The target is a MarR family transcriptional regulator from Pseudomonadota; the sequence shown may be one domain of it.

Target sequence: MSTTDDSAESGEEPAVSDTQTDEQRQRAKALAGDLHSIVGRLKRRFREESKARDLTPSQWSVLRRLELEGPATVTSLARAEGMRPQSMGATVAVLIDKGVLVGAPDPDDGRQTILSISPTFFDSLTKGRAARDMWLKGAIQARLSPAEQEDLARAIELLQRLVDT

Starting binder, a minibinder of 83 residues: DSVERLFEGYFSVAYHYFLYPKKRARENGDSGLSLKDIAEAAIAVFESMVEKARKKGRISEKEAREFAQLFKAFMKAILEEEQ

This is the structural model for those sequences.
Amino acid sequence: MSTTDDSAESGEEPAVSDTQTDEQRQRAKALAGDLHSIVGRLKRRFREESKARDLTPSQWSVLRRLELEGPATVTSLARAEGMRPQSMGATVAVLIDKGVLVGAPDPDDGRQTILSISPTFFDSLTKGRAARDMWLKGAIQARLSPAEQEDLARAIELLQRLVDT
Amino acid sequence: DSVERLFEGYFSVAYHYFLYPKKRARENGDSGLSLKDIAEAAIAVFESMVEKARKKGRISEKEAREFAQLFKAFMKAILEEEQ
């Protein structure tokens, strides 16, 4: 009959060391949840302050890739996004129709189309980004004291360490 | 018009090159590239595309020259606005 104390003994030794570790784990879990929540809320507010809110997630992914990496072909975009070329072609066609992208024949291979962000839409992205930044600057100045702004700057340094490898 | 569409497309590609390196240069601080250097590179990209299109008979020599002058004037105007 083994209704024994063995379960209690293993709980006690790990509990002392685990209690300190468990408190650290609970704090990290709470911070991760809070960060996830506030990042989501900030991203939503940034979308509201910008003019790019009418794009689908796939369209946004293509646009962001072109913005960060420069002009590209449909084939290279499809590979980079893990999409079939036909599906990428359809996504790009919609973006061209909306005036977001412009296509031109590849000067080196006329069978390929080089895609770029249209100059007009590039300007609209810049203005939307500026409006988002102006809103955030205004919120910081209106709602945070100078000391709290220093705390925020320190927190940003910590967040950079989290995202750096 | 086919020629006008080609101009718009190459304009967009070359201007995109200007905006992309400009963004990276500002993120890296004083990495050594000026806006003038970046604009000259974009002009070179545009001129290369237009010359290849001329050689393939997609545009005339007159059209190629006019397009290059228009893009150069646009980049000059952008540089003056940034100052």

Every structure and every binding effect described here is a computed prediction, not a laboratory measurement.

### Round 1: L19I

The edit swaps one greasy side chain for another of the same size on the binder's first helix. Predicted binding is weaker, so the starting design remains the template. L19 packs against the target's F122, a helix residue, and with isoleucine the binder is no longer placed confidently. Isoleucine branches right beside the backbone, which may make it harder to fit against that ring.

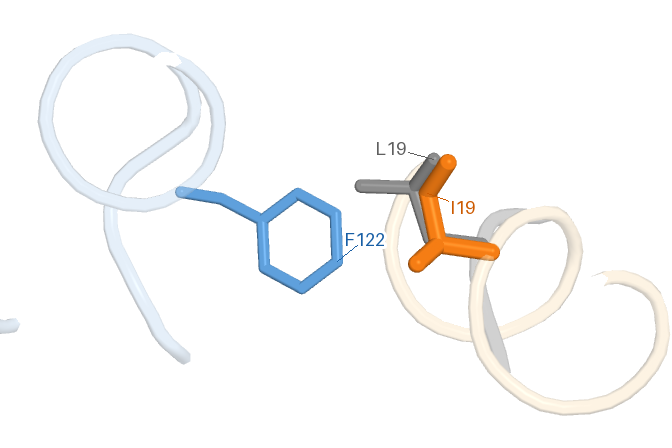
L19I beside the target's F122, with the old side chain in gray, the new one in orange and the target in blue. The close-ups each come from a single predicted structure, whose polar contacts are dashed; the description keeps to bonds found in a majority of the models.

### Round 2: Y17F, K52R

One edit removes a hydroxyl on helix 1; the other exchanges one positive side chain for another on helix 2. Together they are predicted to bind more weakly, and the template is unchanged. Y17 lies against the target's P71, while K52 packs on P107 and D108 and forms a salt bridge with D108. Both edits are conservative and the new pose is uncertain, so the contacts don't explain the loss or say which edit causes it.

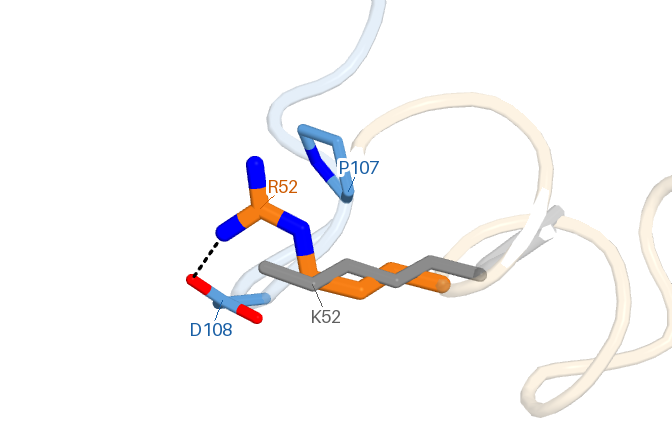
K52R near the target's P107 and D108.

### Round 3: L19M

Position 19 changes again, this time to methionine. The edit is predicted to be advantageous, and M19 joins the template. Like leucine before it, methionine packs on the target's F122. The contact list is the same, so the reason must be subtler: methionine's long, flexible, unbranched chain may simply settle better against the aromatic ring.

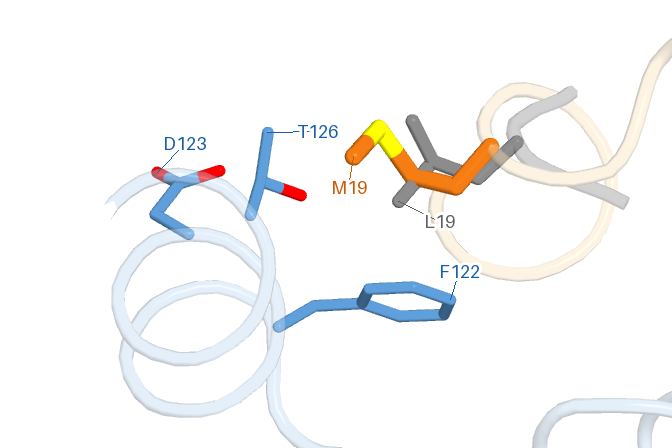
L19M with the target's F122, D123 and T126.

### Round 4: H16N, Y20T

Two ringed side chains on helix 1 give way to smaller polar ones. Predicted binding is improved, and both edits are carried forward. H16 touches a broad patch of the target and hydrogen-bonds to the backbone of L66 and I117; N16 keeps the I117 bond and packs on P71, S116, I117 and F122. Y20 packs on E67 and F122, whereas T20 packs on L68 and hydrogen-bonds to the backbone of E67. Smaller polar groups may suit this crowded strip, where backbone is within reach, but the round can't divide the credit.

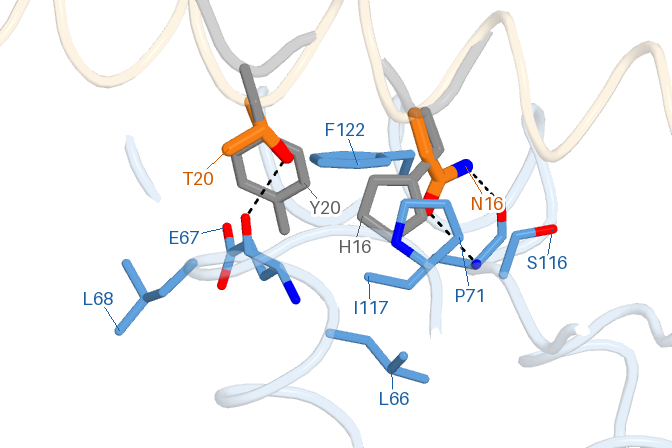
H16N and Y20T among the target's L66, E67, L68, P71, S116, I117 and F122.

### Round 5: K23R, I78L

The first edit keeps a positive charge on helix 1, and the second reshapes a greasy residue on helix 3. Predicted binding is essentially unchanged, and the template stays as it was. K23 packs on the target's E67 with R129 close by. R23 forms a salt bridge with E67 but also sits near two like charges, R64 and R129, so attraction and repulsion may roughly cancel. Residue 78 has no steady target contact in either form.

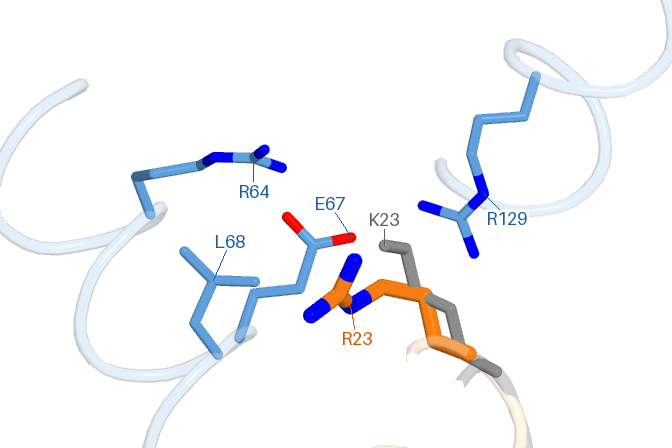
K23R with the target's R64, E67, L68 and R129.

### Round 6: N16T, R58K

This pair shortens a polar side chain on helix 1 and swaps one positive residue for another in a binder loop. The combination is predicted to be severely damaging and is dropped. N16 holds the backbone of the target's I117 and packs on its neighbors, while R58 only grazes P105, D106 and G110. Threonine is shorter than asparagine and may not reach as well, which makes N16T the likelier culprit, though the two edits are not separated.

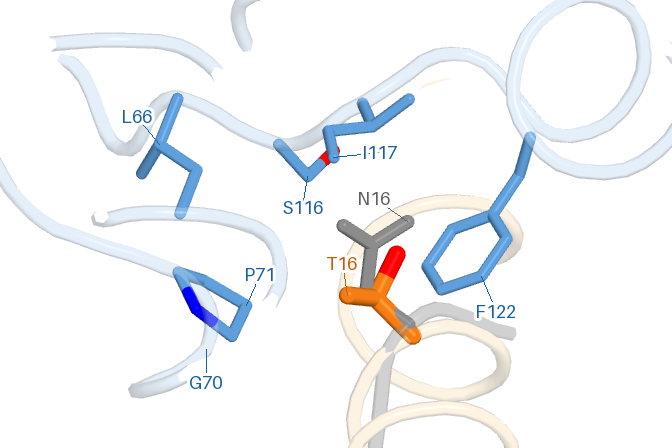
N16T with the target's L66, G70, P71, S116, I117 and F122.

### Round 7: E8Q, S12N, Y17H

Three helix 1 positions change at once: a charge is removed, a small residue grows, and one ring replaces another. Predicted binding is far weaker, and the template holds. S12 is the best connected of the three, packing on the target's V102 and P119 and hydrogen-bonding to S116 and the backbone of I117. E8 makes only slight contact with V102, and Y17 rests on P71. The bulkier asparagine may not fit where serine does, but the blame could be shared.

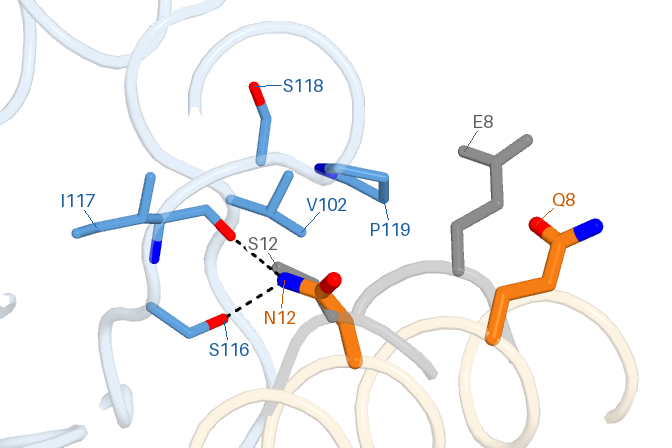
S12N and E8Q near the target's V102, S116, I117, S118 and P119.

### Round 8: K62E

A positive charge becomes a negative one on helix 3. The edit is predicted to be tolerated, with no real change in binding, and it isn't adopted. Neither K62 nor E62 has a steady contact with the target. The position is probably too remote for even a reversed charge to matter much.

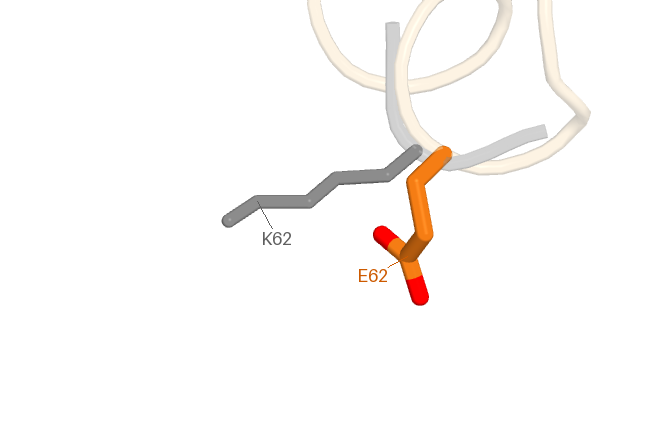
K62E, with no target residue close enough to be drawn.

### Round 9: Y17V, M19D, K52V

Here a ring is lost at 17, a charge arrives at 19, and a charge disappears at 52. The trio is predicted to bind far more weakly, leaving the template in place. M19 packs on the target's F122, where a charged aspartate is a poor match for a greasy ring. K52V also removes the positive partner of D108. Either change could plausibly hurt, and the round doesn't rank them.

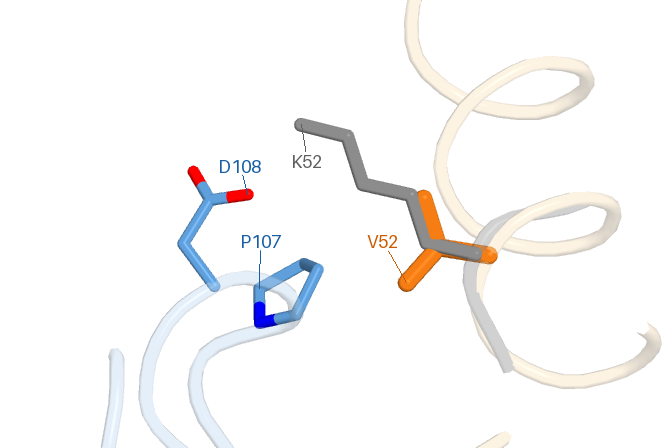
K52V laid onto the earlier design's pose, near the target's P107 and D108.

### Round 10: L6I, F11V, S12D

All three edits fall on helix 1: a reshaped greasy residue, a lost ring and a new negative charge. Predicted binding is drastically reduced, and none is kept. L6 packs on the target's P105, F11 on P119, and S12 sits in its small hydrogen-bonding site. Valine offers much less surface than phenylalanine, and aspartate brings both bulk and charge to serine's place, so several contacts may suffer together.

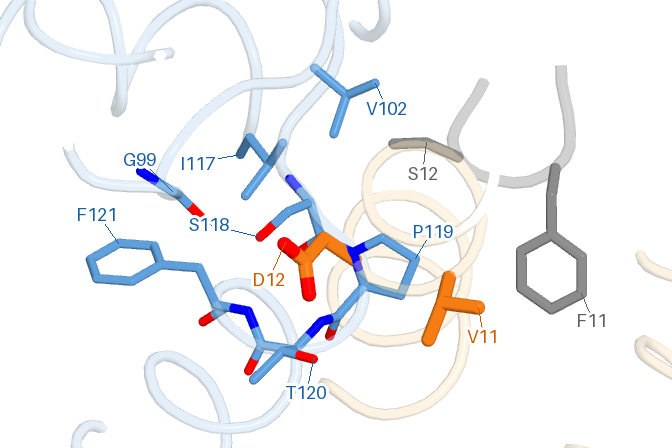
S12D and F11V laid onto the earlier design's pose, with the target's G99, V102, I117, S118, P119, T120 and F121.

### Round 11: G9A, F11L, R58F

The edits add a methyl group at 9, replace a ring at 11 and put a ring in place of a charge at 58. Together they are predicted to be highly damaging, and the template is retained. G9 passes close to the target's V102, G103, A104 and S116, with little room implied for anything larger. F11 packs on P119, and leucine lacks its flat aromatic face. Either change might be costly; R58's contacts are slight.

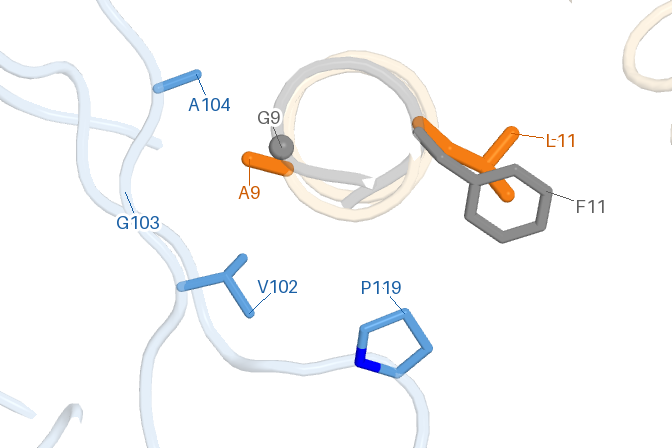
G9A and F11L near the target's V102, G103, A104 and P119.

### Round 12: Y10F, F11L, Y15E

Helix 1 loses a hydroxyl at 10 and rings at 11 and 15, where a negative charge comes in. Predicted binding is much weaker, so nothing changes in the template. Y10 packs on the target's A104 and hydrogen-bonds to the backbone of P105, a bond phenylalanine can't make. Y15 packs on P119 and D123 and hydrogen-bonds to D123; glutamate would set two negative charges near each other. That clash is a plausible cause, but not an isolated one.

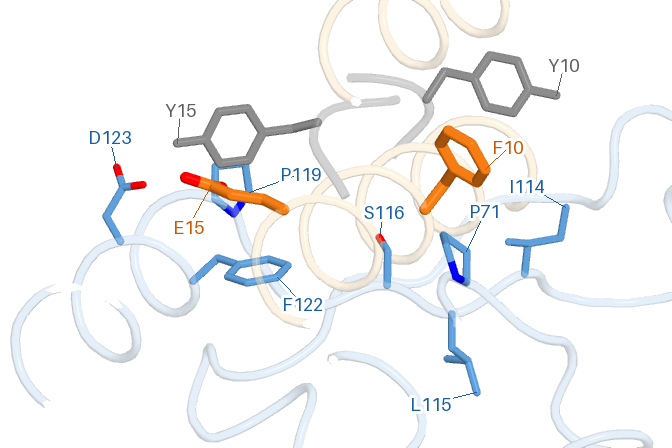
Y10F and Y15E laid onto the earlier design's pose, with the target's P71, I114, L115, S116, P119, F122 and D123.

### Round 13: L6M, N16K, K23T

This set alters a greasy contact, turns a compact polar residue into a long charged one, and removes a charge, all on helix 1. It is predicted to bind far more weakly and is set aside. N16 is the most connected of the three, held against the target's P71, S116, I117 and F122. Lysine's length and charge probably suit that close-packed spot badly, although the edits at 6 and 23 may contribute.

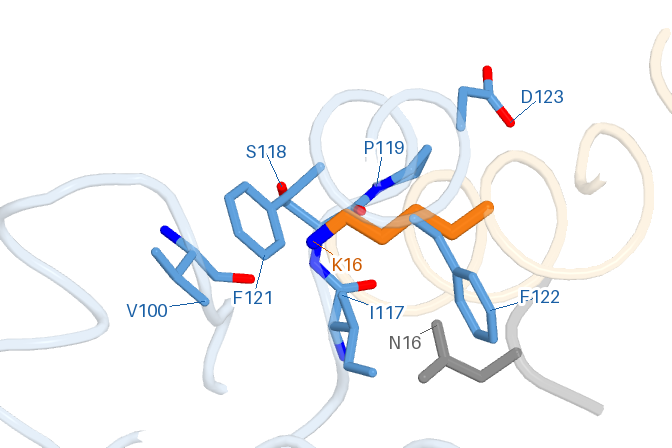
N16K laid onto the earlier design's pose, with the target's V100, I117, S118, P119, F121, F122 and D123.

### Round 14: Y10I, T20A, K23I

Three polar or charged side chains on helix 1 become greasy. Predicted binding falls sharply, and the template stands. Y10 and T20 hydrogen-bond to the target's backbone at P105 and E67 respectively, and neither isoleucine nor alanine can do so. K23 also loses the charge it holds beside E67. Losing polar partners is a reasonable explanation, shared among the three.

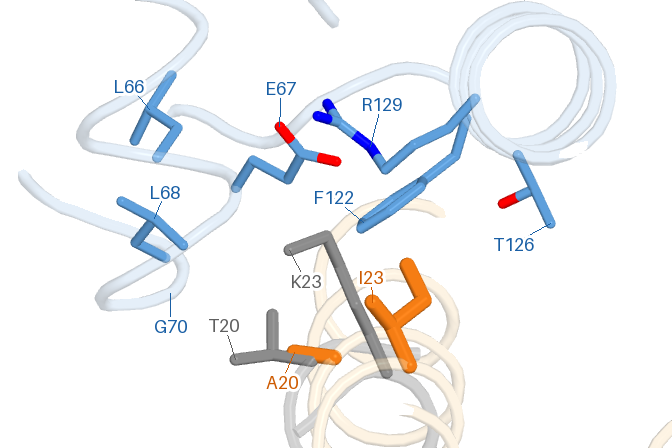
T20A and K23I laid onto the earlier design's pose, with the target's L66, E67, L68, G70, F122, T126 and R129.

### Round 15: K56R

One positive side chain replaces another on helix 2. Predicted binding is about the same, and K56 stays. Lysine hydrogen-bonds to the backbone of the target's P107; arginine does that and reaches the backbone of D108 too. The extra bond brings no clear predicted gain, perhaps because lysine already does the essential job.

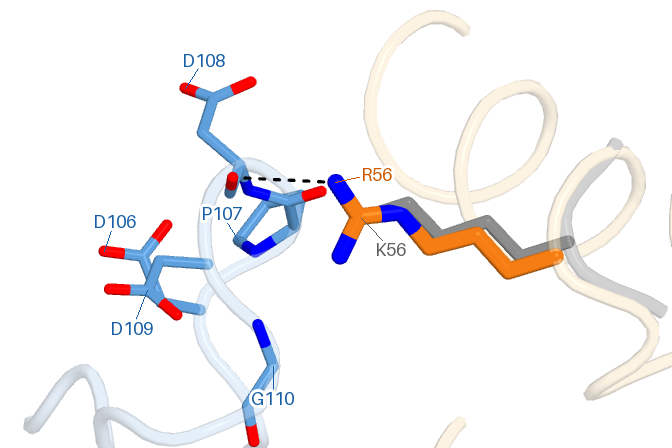
K56R with the target's D106, P107, D108, D109 and G110.

### Round 16: K23R, E40R, A77R

K23R returns, now with arginines on helices 2 and 3. Predicted binding is stronger, and all three edits enter the template. R23 packs on the target's R129, with R64 also near, while residues 40 and 77 have no steady target contact before or after. The contacts don't explain the gain: K23R made no clear difference alongside I78L, so the benefit may depend on the other arginines or on the combination.

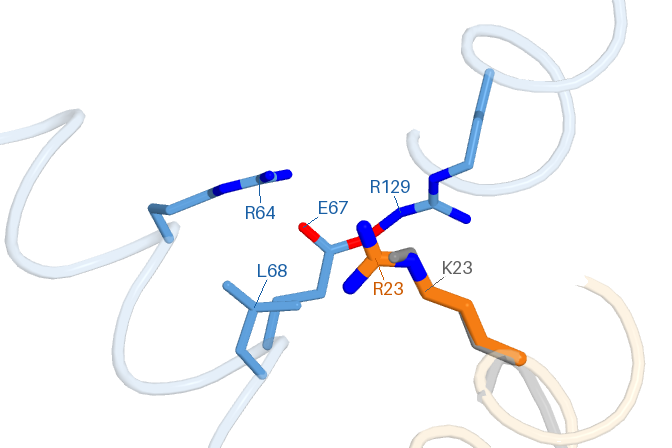
K23R with the target's R64, E67, L68 and R129.

### Round 17: F7M, F71K

Two phenylalanines, on helices 1 and 3, are replaced, one by a flexible greasy residue and one by a charged one. The pair is predicted to be severely damaging and goes no further. Neither phenylalanine steadily touches the target, so the harm is probably indirect. They may help hold the binder's own helices together, where a lysine would fit poorly.

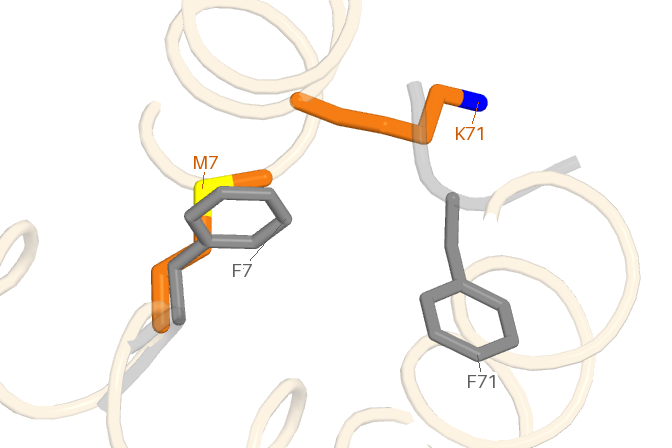
F7M and F71K, with no target residue close enough to be drawn.

### Round 18: Y17N

The helix 1 tyrosine becomes a smaller polar residue. Predicted binding is unchanged for practical purposes, and Y17 is kept. The tyrosine packs on the target's P71, while N17 scarcely meets it. That contact seems to contribute little, which hints that the losses in earlier rounds with edits at 17 came largely from their partners.

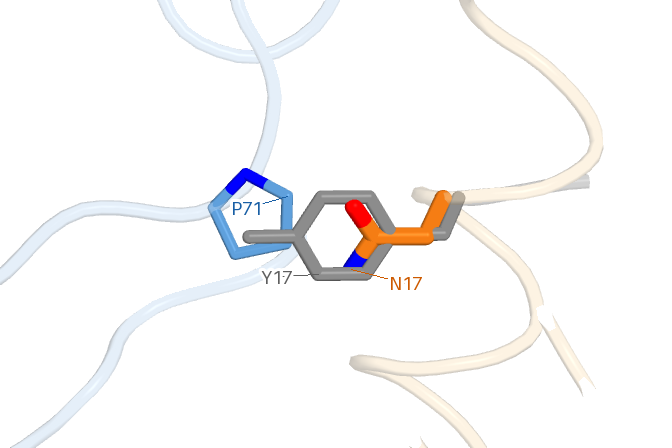
Y17N beside the target's P71.

### What this target wants from a binder

The best design is the template from round 16, predicted to bind far more tightly than the start. It carries H16N, L19M, Y20T, K23R, E40R and A77R.

Final binder: DSVERLFEGYFSVAYNYFMTPKRRARENGDSGLSLKDIARAAIAVFESMVEKARKKGRISEKEAREFAQLFKAFMKRILEEEQ

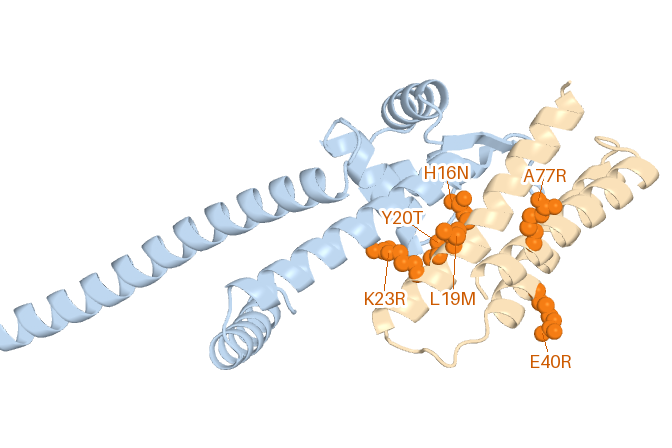
The whole final complex, with the target in pale blue, the binder in pale orange and the side chains that differ from the start as orange spheres.

The predictions favor a first helix that does most of the work. At 19, facing F122, they favor an unbranched greasy side chain: methionine over leucine, and leucine over isoleucine. At 16, a compact asparagine that reaches I117's backbone looks best; rounds with threonine or lysine there fared badly. Threonine suits 20, though its benefit arrived together with asparagine's.

Other lessons come only from combined edits, so they are tentative. Keep a small serine at 12, aromatic rings at 11 and 15 near P119, and a tyrosine at 10 that can bond to P105's backbone. Leucine at 6, against P105, is also best left alone.

On helix 2, positive side chains suit the stretch around P107 and D108: lysine or arginine serves at 56, and lysine is the safer choice at 52. At 23, a positive charge is tolerated or better, despite the arginines nearby.

What to avoid is a charge against F122, a negative charge near D123, and extra bulk around 9 and 12. Residues away from the target deserve care as well: 62 takes a reversed charge easily, but replacing the phenylalanines at 7 and 71 together is predicted to cost a great deal.